The target was an HPt domain-containing protein from Spirosoma.

Target sequence: MTNVARELRVTGAGGGDPTERYQLLDIQFLTELYGDDKEYAACMLETFVDSVLPEFAVIHEQIQAQRWADVHPAIHKLRPTVLMVGLTHLEASLILLESLLFKQDQADRINAIWQDFYTTLQSQHPLLEAEWQRYLTTPNL

Starting minibinder sequence: MTAEELFKKYFPDGDELGWFVFAAIVRRPGITEEQADAILERLKPLLTKRQYKNLKKLMKEALKQ

The predicted pose of the binder on its target:
Amino acid sequence: MTNVARELRVTGAGGGDPTERYQLLDIQFLTELYGDDKEYAACMLETFVDSVLPEFAVIHEQIQAQRWADVHPAIHKLRPTVLMVGLTHLEASLILLESLLFKQDQADRINAIWQDFYTTLQSQHPLLEAEWQRYLTTPNL
Amino acid sequence: MTAEELFKKYFPDGDELGWFVFAAIVRRPGITEEQADAILERLKPLLTKRQYKNLKKLMKEALKQ
């Protein structure tokens, strides 16, 4: 009897193991923010994808064009949305970018930090989607 | 009145975070004013005083319909 459960786990496809750690999402923060209201959390993610991700692409273009005066207010306004979808590990980069945008002659640092942030956000997208699906379908403990 | 028209009444110059919060709340089917108030209180530390006040008024009007 004890070996059947082990063999099923070995042959089982796919995730959703509730004991696994999340690599990207700050689950503690999401749970503090949304409680058990997973339906509202899903609405926040949907709105982030529909309304916020396109704004990061706009910021990318503004940075490539060196339009720093437009970049700073856009980053400032979007920073909380990153937290609201559980990407708390990205906050420090955005805070640093805001501080550099107040200073002169920081274009190389701004470009480097932004490129790393934007590339990271793009590369993490598949894992982010998988972790969000897991979070939305897994009851909080 | 559409959600966009109602939002513009309270944020006539726009507000990206205000729209993000408002749109996410009104997308939830059957949400009550009490539930929306609870959500706004959890989000309050991430909002300015103006955003919070205008969102409270906006939500109250939006859910009265």
């Amino acid at each position: 009897m004890t070996n059947v459960a082990r063999e099923l786990r070995v042959t089982g496809a796919g995730g959703g193991d509730p004991t696994e750690r999340y690599q990207l999402l700050d689950i503690q923060f999401l749970t503090e923010l949304y409680g058990d209201d997973k339906e509202y959390a899903a609405c926040m993610l949907e709105t982030f994808v529909d309304s916020v991700l396109p704004e990061f692409a706009v910021i990318h273009e503004q940075i490539q064009a060196q339009r720093w005066a437009d970049v700073h207010p856009a980053i400032h306004k979007l920073r909380p949305t990153v937290l609201m979808v559980g990407l708390t590990h990205l906050e420090a980069s955005l805070i640093l970018l805001e501080s550099l945008l107040f200073k002169q002659d920081q274009a190389d640092r701004i470009n480097a930090i932004w490129q790393d942030f934007y590339t990271t956000l793009q590369s993490q997208h598949p894992l982010l989607e998988a972790e969000w699906q897991r979070y939305l379908t897994t009851p909080n403990l | 009145m559409t959600a966009e028209e109602l939002f513009k009444k309270y944020f006539p110059d726009g507000d990206e975070l205000g729209w993000f919060v408002f749109a996410a709340i009104v997308r939830r089917p059957g949400i009550t004013e009490e539930q929306a108030d609870a959500i706004l209180e959890r989000l309050k530390p991430l909002l300015t005083k103006r955003q919070y006040k205008n969102l409270k008024k906006l939500m109250k009007e939006a859910l009265k319909q």

All structures and binding effects described here were computed from models, not measured.

## Design 1: Ala24 and Ile39

The binder's Ala24, in helix 2, was changed to Ser, and Ile39, in helix 3, to Gln. Neither had defined contacts, because the starting binder could not be placed reliably on the target.

The predicted effect was positive, and this design became the parent, the basis for further changes. Ser24 lay against target Met44 and hydrogen-bonded to Thr47, while Gln39 met target Tyr40 and hydrogen-bonded to the Leu33 backbone. These contacts may have helped settle the binder, but the paired changes could not be credited separately.

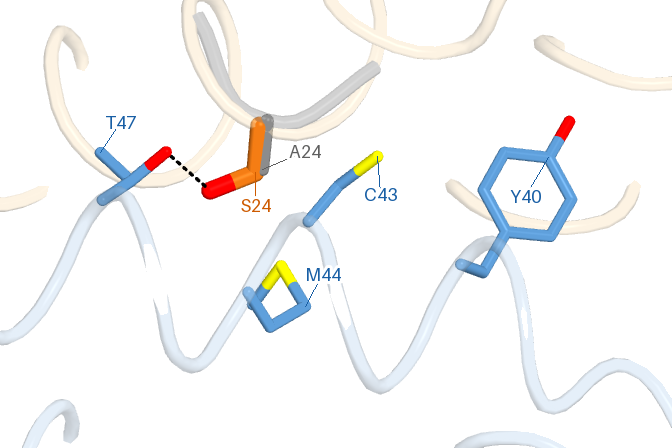
Binder Ala24 to Ser, with the old side chain in gray, the new one in orange, and target Tyr40, Cys43, Met44 and Thr47 in blue. In every panel, a dashed line is a polar contact in that particular model; the description keeps to bonds found in a majority of the models.

## Design 2: Glu16

Glu16 in the binder's helix 2 was changed to Phe. The glutamate had touched target Leu78 and Glu55, close to the latter's negative charge.

Predicted affinity rose sharply, making this the new parent. Phe16 nestled against target Val52, Lys77, Leu78 and Thr81, and binder Trp19 and Val21 also gained contacts. The change probably both relieved charge repulsion and covered a largely nonpolar patch with an aromatic ring.

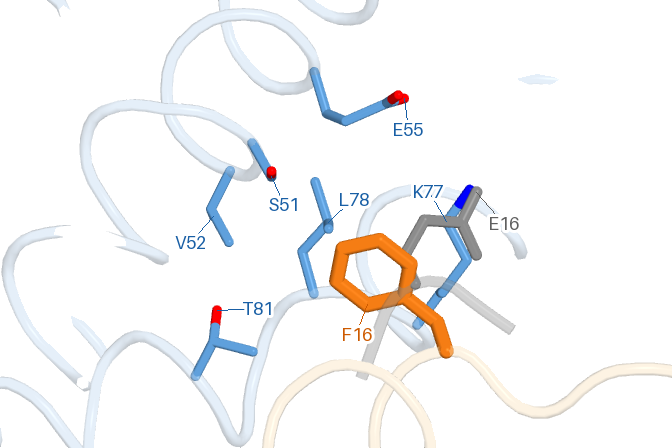
Binder Glu16 to Phe, among target Val52, Glu55, Lys77, Leu78 and Thr81.

## Design 3: Leu17

The binder's Leu17, which rested on target Pro80 and Met84 from helix 2, was changed to Trp.

This design was a poorer predicted binder and was set aside. Trp17 kept those partners and reached target Thr81, but binder Trp19 lost target Thr47, and binder Val21 lost target Met84 and its backbone hydrogen bond to Tyr40. The bulky ring may have nudged the helix out of position.

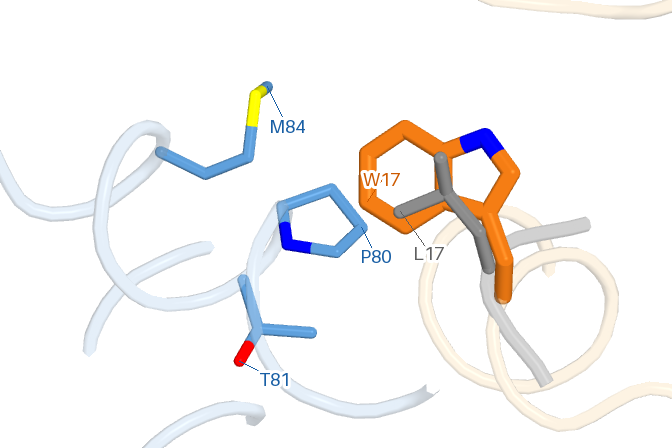
Binder Leu17 to Trp, beside target Pro80, Thr81 and Met84.

## Design 4: Arg28

Arg28, in the loop after the binder's helix 2, was changed to His. It had formed salt bridges with target Asp37 and Glu39 and lain along Glu39, Tyr40 and Cys43.

Predicted binding was essentially unchanged, and the parent was retained. His28 preserved the packing without the salt bridges, suggesting that they contributed little, as is common for charge pairs exposed to water.

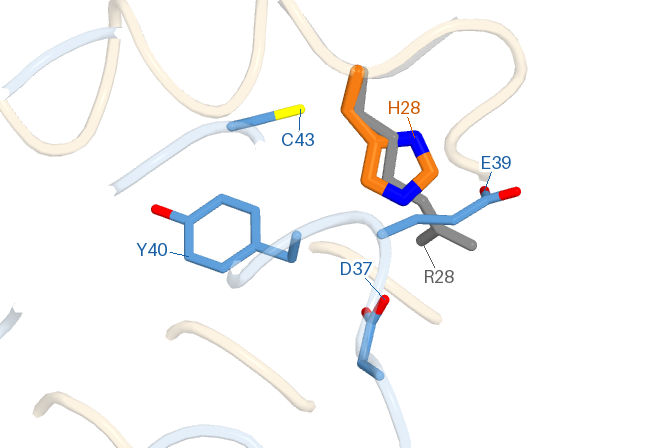
Binder Arg28 to His, near target Asp37, Glu39, Tyr40 and Cys43.

## Design 5: Leu17 and Leu43

The binder's Leu17 was changed to Met, and Leu43, in helix 3, to Phe. Both leucines had touched target Met84, and Leu17 also met Pro80.

The pair was predicted to diminish binding greatly and was dropped. Met17 kept the same partners, while Phe43 added target Leu33, Tyr34, Tyr40 and Met44. However, binder Val21 lost target Tyr40 and Met84, and binder Leu46 lost target Phe29. The larger ring may have wedged its neighbors away, although a cost from Met17 could not be excluded.

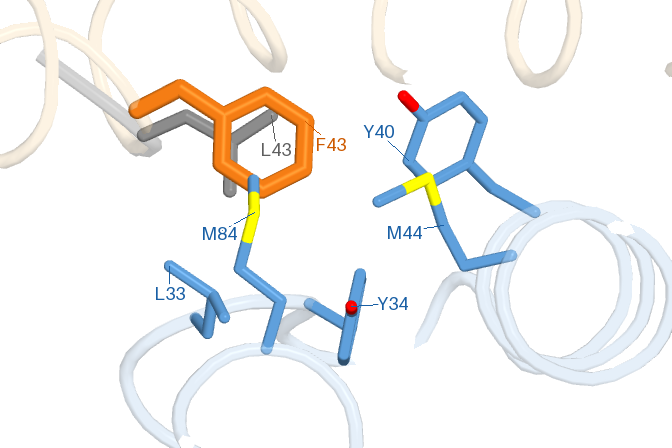
Binder Leu43 to Phe, among target Leu33, Tyr34, Tyr40, Met44 and Met84.

## Design 6: Val21 and Arg27

In the binder's helix 2, Val21 was changed to Ile and Arg27 to His. Val21 had touched target Met84 and made a backbone hydrogen bond to Tyr40. Arg27 had lain against target Cys43, Glu46 and Thr47, hydrogen-bonding to Thr47 and forming salt bridges with Glu46 and Asp50.

The predicted effect was neutral, so the parent stayed. Ile21 reproduced the valine's contacts, whereas His27 only grazed target Cys43. The arginine's polar network thus seemed dispensable, unless Ile21 or a new contact between binder Arg42 and target Gly35 offset its loss.

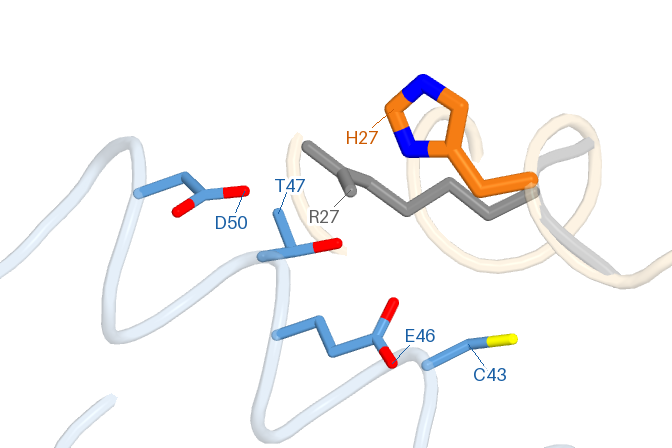
Binder Arg27 to His, near target Cys43, Glu46, Thr47 and Asp50.

## Design 7: Ser24

The binder's Ser24 was changed to Leu. The serine had sat against target Tyr40, Cys43 and Met44 and hydrogen-bonded to Thr47.

Predicted affinity fell steeply, and the change was discarded. Leu24 kept the packing partners without the hydrogen bond, while binder Phe16 lost target Thr81 and binder Trp19 lost target Thr47 and Ser51. These losses farther along helix 2 suggested that leucine was too large for the space and levered the helix away.

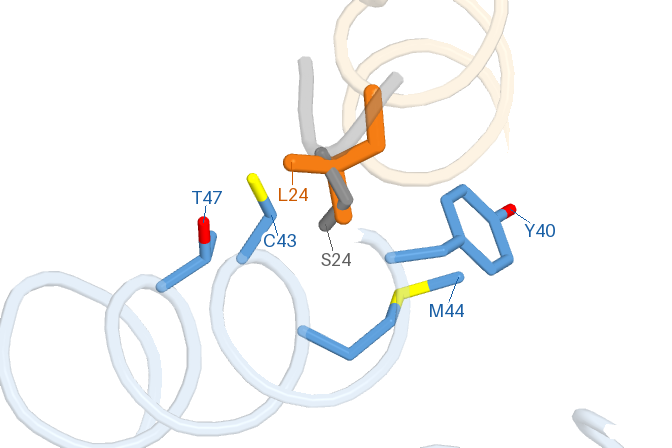
Binder Ser24 to Leu, facing target Tyr40, Cys43, Met44 and Thr47.

## Design 8: Val21 and Arg42

The binder's Val21, which contacted target Tyr40 and Met84, was changed to Leu, and Arg42, in helix 3, to Asp. Arg42 had lain over target Leu33 and Tyr34 and hydrogen-bonded to the Glu32 backbone.

This design was predicted to bind much worse and was not kept. Leu21 shifted to target Met44, Asp42 made no lasting contact, and binder Gln39 lost its hydrogen bond to target Leu33. A short, acidic side chain probably could not replace arginine near target Glu32, but the repositioned Leu21 may have shared the blame.

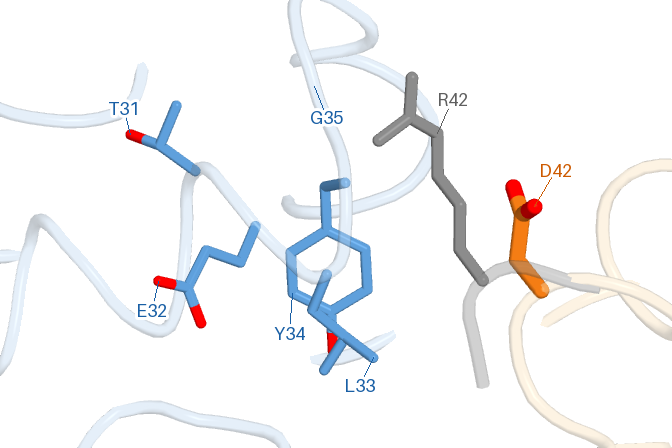
Binder Arg42 to Asp, beside target Glu32, Leu33, Tyr34 and Gly35.

## Design 9: Arg42

The binder's Arg42, with its contacts to target Glu32, Leu33 and Tyr34, was changed to Lys.

The predicted effect was negative, and the parent was retained. Lys42 touched only target Leu33, and the backbone hydrogen bond from binder Val21 to target Tyr40 disappeared. Positive charge alone was apparently insufficient, perhaps because arginine's broad, flat tip was better suited to lying on this surface and reaching its backbone.

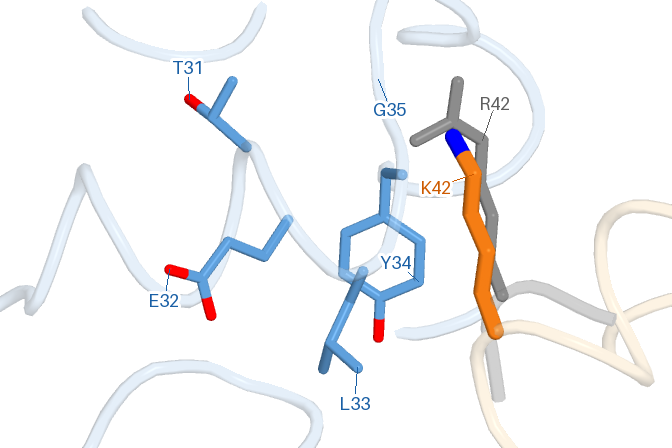
Binder Arg42 to Lys, beside target Glu32, Leu33, Tyr34 and Gly35.

## Design 10: Leu17

The binder's Leu17, in contact with target Pro80 and Met84, was changed to Ala.

The change was predicted to boost binding, and this design became the parent. Ala17 and binder Asp15 now touched target Lys77. Binder Phe16 exchanged target Val52 and Thr81 for Glu55 and Ala74, and binder Trp19 lost target Thr47. Taken with the Trp result, this suggested that less bulk at position 17 let the helix settle more comfortably.

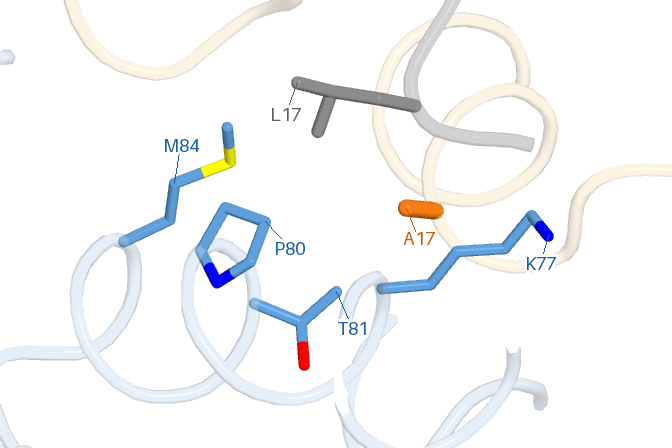
Binder Leu17 to Ala, near target Lys77, Pro80, Thr81 and Met84.

## Design 11: Ser24

The binder's Ser24 was changed to Asp. In the current parent it touched target Tyr40 and Met44 and hydrogen-bonded to Thr47.

The result was a far poorer predicted binder and was abandoned. No reliable binding arrangement emerged, so new contacts could not be assigned. Burying a carboxylate in this tight, mostly nonpolar spot would probably have been costly.

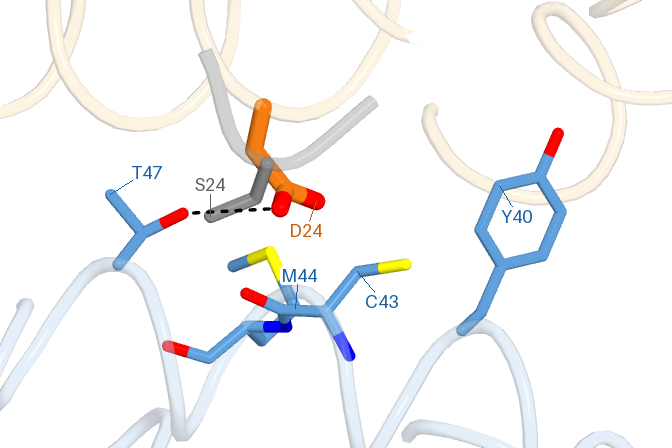
Binder Ser24 to Asp, with target Tyr40, Cys43, Met44 and Thr47.

## Design 12: Phe20

Phe20 in the binder's helix 2 was changed to Lys. Its ring had been surrounded by target Met44, Thr47, Phe48, Val52, Thr81 and Met84.

Predicted affinity fell drastically, and the parent stayed. The binder no longer adopted a well-defined position on the target. Lysine likely removed a central hydrophobic anchor while bringing a charge into a pocket with nothing to balance it.

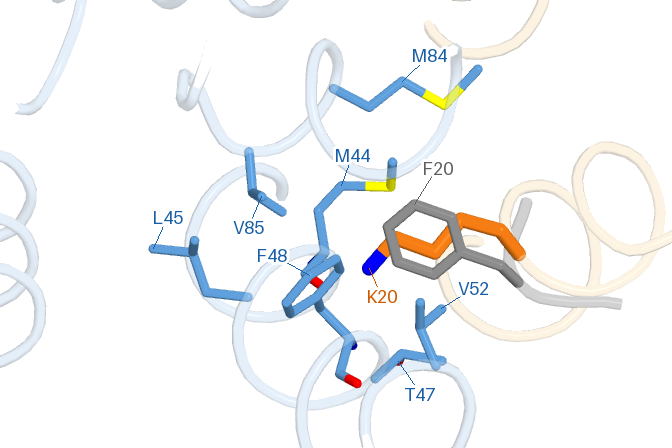
Binder Phe20 to Lys, overlaid on the parent's pose, among target Met44, Thr47, Phe48, Val52 and Met84.

## Design 13: Ala23 and Ile25

In the binder's helix 2, Ala23 was changed to Ser and Ile25 to Phe. Ala23 had only brushed target Thr47, and Ile25 had leaned on target Tyr40.

Predicted binding stayed about level, and neither change was adopted. Ser23 and Phe25 kept the same respective contacts, while binder Phe16 moved back toward target Val52 and Thr81. Both positions appeared to lie at the rim of the interface, with room for substitution.

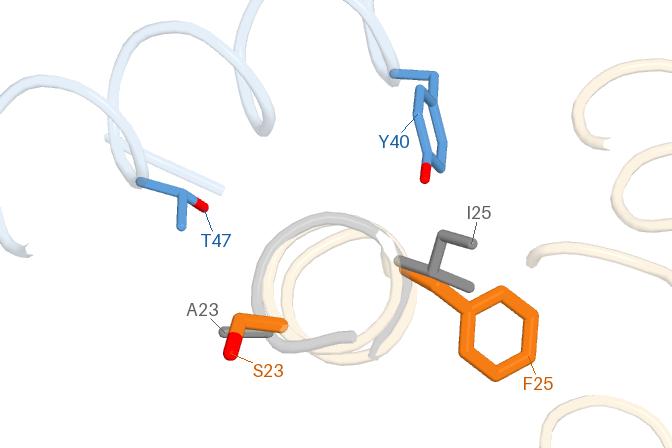
Binder Ile25 to Phe and Ala23 to Ser, beside target Tyr40 and Thr47.

## Design 14: Phe20 and Gln39

The binder's Phe20, seated in the pocket around target Phe48, was changed to Pro, and Gln39 to Asn. Gln39 had touched target Tyr34 and Tyr40 and hydrogen-bonded to the Leu33 backbone.

This design was predicted to bind worse and was not carried forward. Pro20 reached only target Thr47, Asn39 interacted only with target Tyr40, and binder Arg27 lost target Thr47 and Asp50. Proline probably left the pocket unfilled and may have distorted the helix, though the shorter Asn39 could also have contributed.

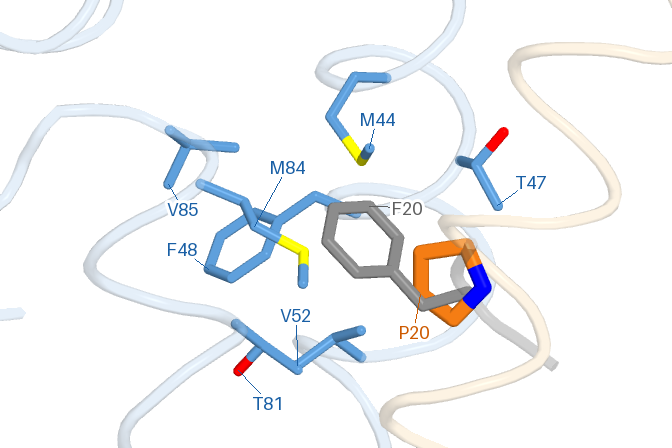
Binder Phe20 to Pro, with target Met44, Thr47, Phe48, Val52, Thr81 and Met84.

## Design 15: Arg28 and Leu46

The binder's Arg28 was changed to Lys, and Leu46, in helix 3, to Ala. Arg28 had formed a salt bridge with target Asp37 and touched Tyr40 and Cys43. Leu46 had rested against target Phe29, Leu33 and Met84.

The predicted effect was strongly negative, leaving the parent in place. The modelled complex was too uncertain to yield contacts. Since position 28 had tolerated His, the loss of leucine's hydrophobic packing was the likelier cause, although it was not tested alone.

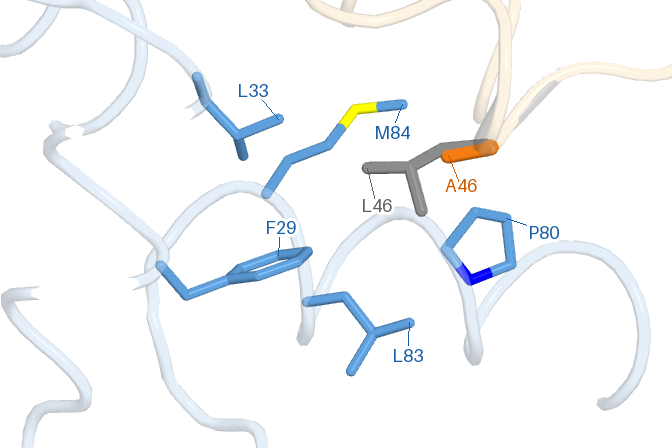
Binder Leu46 to Ala, overlaid on the parent's pose, near target Phe29, Leu33, Leu83 and Met84.

## Design 16: Leu47

Leu47, in the loop after the binder's helix 3, was changed to Ile. It had made only marginal contact with target Met84.

The change was predicted to diminish binding substantially and was discarded. Ile47 was equally marginal, and the accompanying shifts around binder Phe16 resembled those tolerated in design 13. The contacts therefore did not explain the result, though branching near the backbone might have disturbed the binder's own fold.

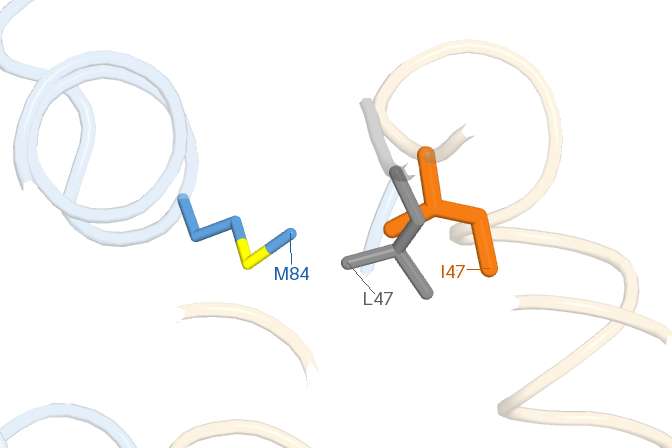
Binder Leu47 to Ile, next to target Met84.

## Design 17: Ser24 and Arg42

The binder's Ser24 was changed to Thr and Arg42 to Met. Ser24 had contacted target Tyr40, Met44 and Thr47, while Arg42 in this parent only skimmed the target from Thr31 to Gly35.

This design was a much poorer predicted binder and was dropped. It could not be placed on the target with any certainty. Threonine's extra methyl group may have crowded position 24, and methionine lacked arginine's hydrogen-bonding tip, so either or both could have been responsible.

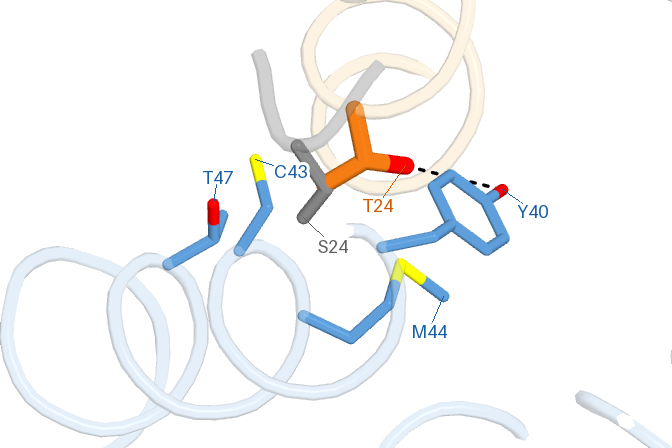
Binder Ser24 to Thr, with target Tyr40, Cys43, Met44 and Thr47.

## Design 18: Phe20 and Val21

The binder's Phe20 was changed to Ile and Val21 to Phe. Phe20 had filled the pocket lined by target Met44, Thr47, Phe48, Val52, Thr81 and Met84, and Val21 had touched Met84.

Predicted affinity fell, and the parent was kept. Ile20 retained the pocket contacts except Thr47, Phe21 turned to target Tyr40, and binder Leu46 lost target Met84. Isoleucine may have filled the pocket less completely, or the ring at position 21 may have displaced nearby packing.

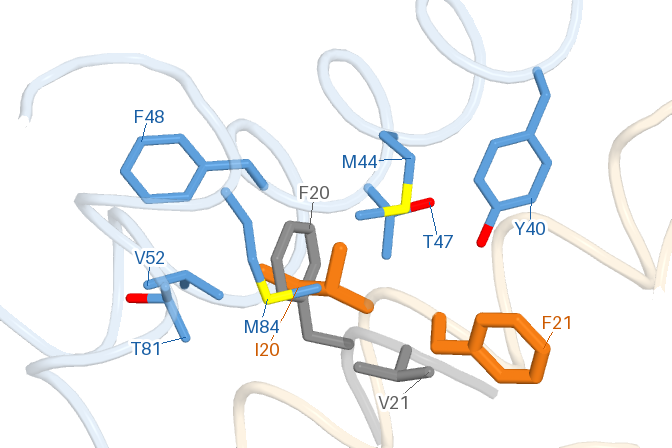
Binder Phe20 to Ile and Val21 to Phe, among target Tyr40, Met44, Thr47, Phe48, Val52 and Met84.

## Design 19: Ser24 and Ile25

The binder's Ser24 was changed to Ala and Ile25 to Phe. Both had touched target Tyr40, and Ser24 had also met Met44 and hydrogen-bonded to Thr47.

The design was predicted to bind better, and both changes were kept. Ala24 fitted against target Tyr40, Cys43 and Met44 without the hydrogen bond, while Phe25 only grazed Tyr40. Binder Phe16 regained target Val52 and Thr81, and binder Ala17 moved to target Pro80. Phe25 had appeared in the neutral design 13, which pointed to Ala24 without isolating it. Small size seemed to matter more at position 24 than a hydroxyl group.

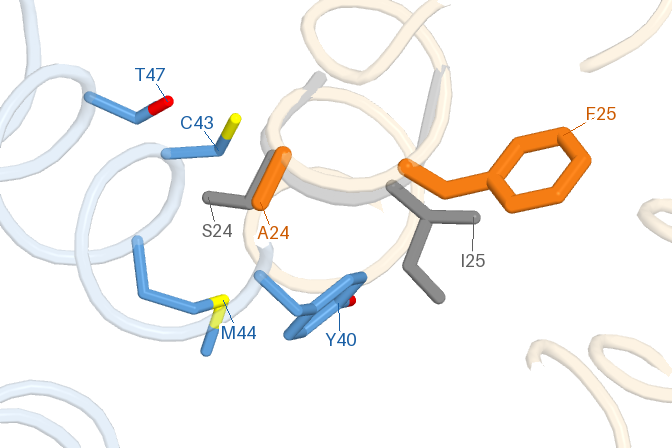
Binder Ser24 to Ala and Ile25 to Phe, facing target Tyr40, Cys43, Met44 and Thr47.

## Final design and target preferences

Design 19 was the best overall, with a confidently modelled interface and far better predicted binding than the start. It carried Glu16 to Phe, Leu17 to Ala, Ile25 to Phe and Ile39 to Gln, with position 24 back at its original Ala.

Final sequence: MTAEELFKKYFPDGDFAGWFVFAAFVRRPGITEEQADAQLERLKPLLTKRQYKNLKKLMKEALKQ

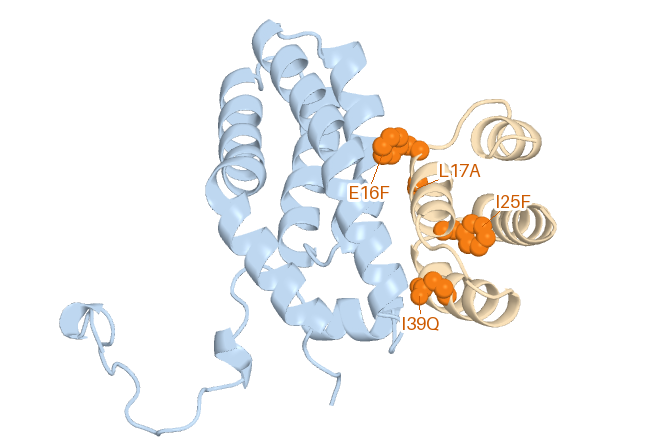
The final complex, with the target in pale blue, the binder in pale orange and the side chains that differ from the start as orange spheres.

The predictions favored a binder that presented aromatic anchors from helix 2: Phe16 against target Val52, Lys77, Leu78 and Thr81, and Phe20 in the pocket around target Met44, Phe48 and Met84. Beside these, they favored small residues at binder positions 17 and 24, with Val or Ile at 21.

In helix 3, the favored designs kept Leu43 and Leu46 against the nonpolar surface around target Leu33, with Gln39 and Arg42 hydrogen-bonding to the nearby target backbone. Of these, only Arg42 was tested alone. Leu was also preferred to Ile at binder position 47, for unclear reasons. Binder positions 23, 25, 27 and 28 appeared more forgiving, and the salt bridges of the last two seemed to add little.

The predictions disfavored an acidic residue at binder position 16, charge at 20 or 24, and bulk at 17 or 24, even where a larger side chain touched more of the target.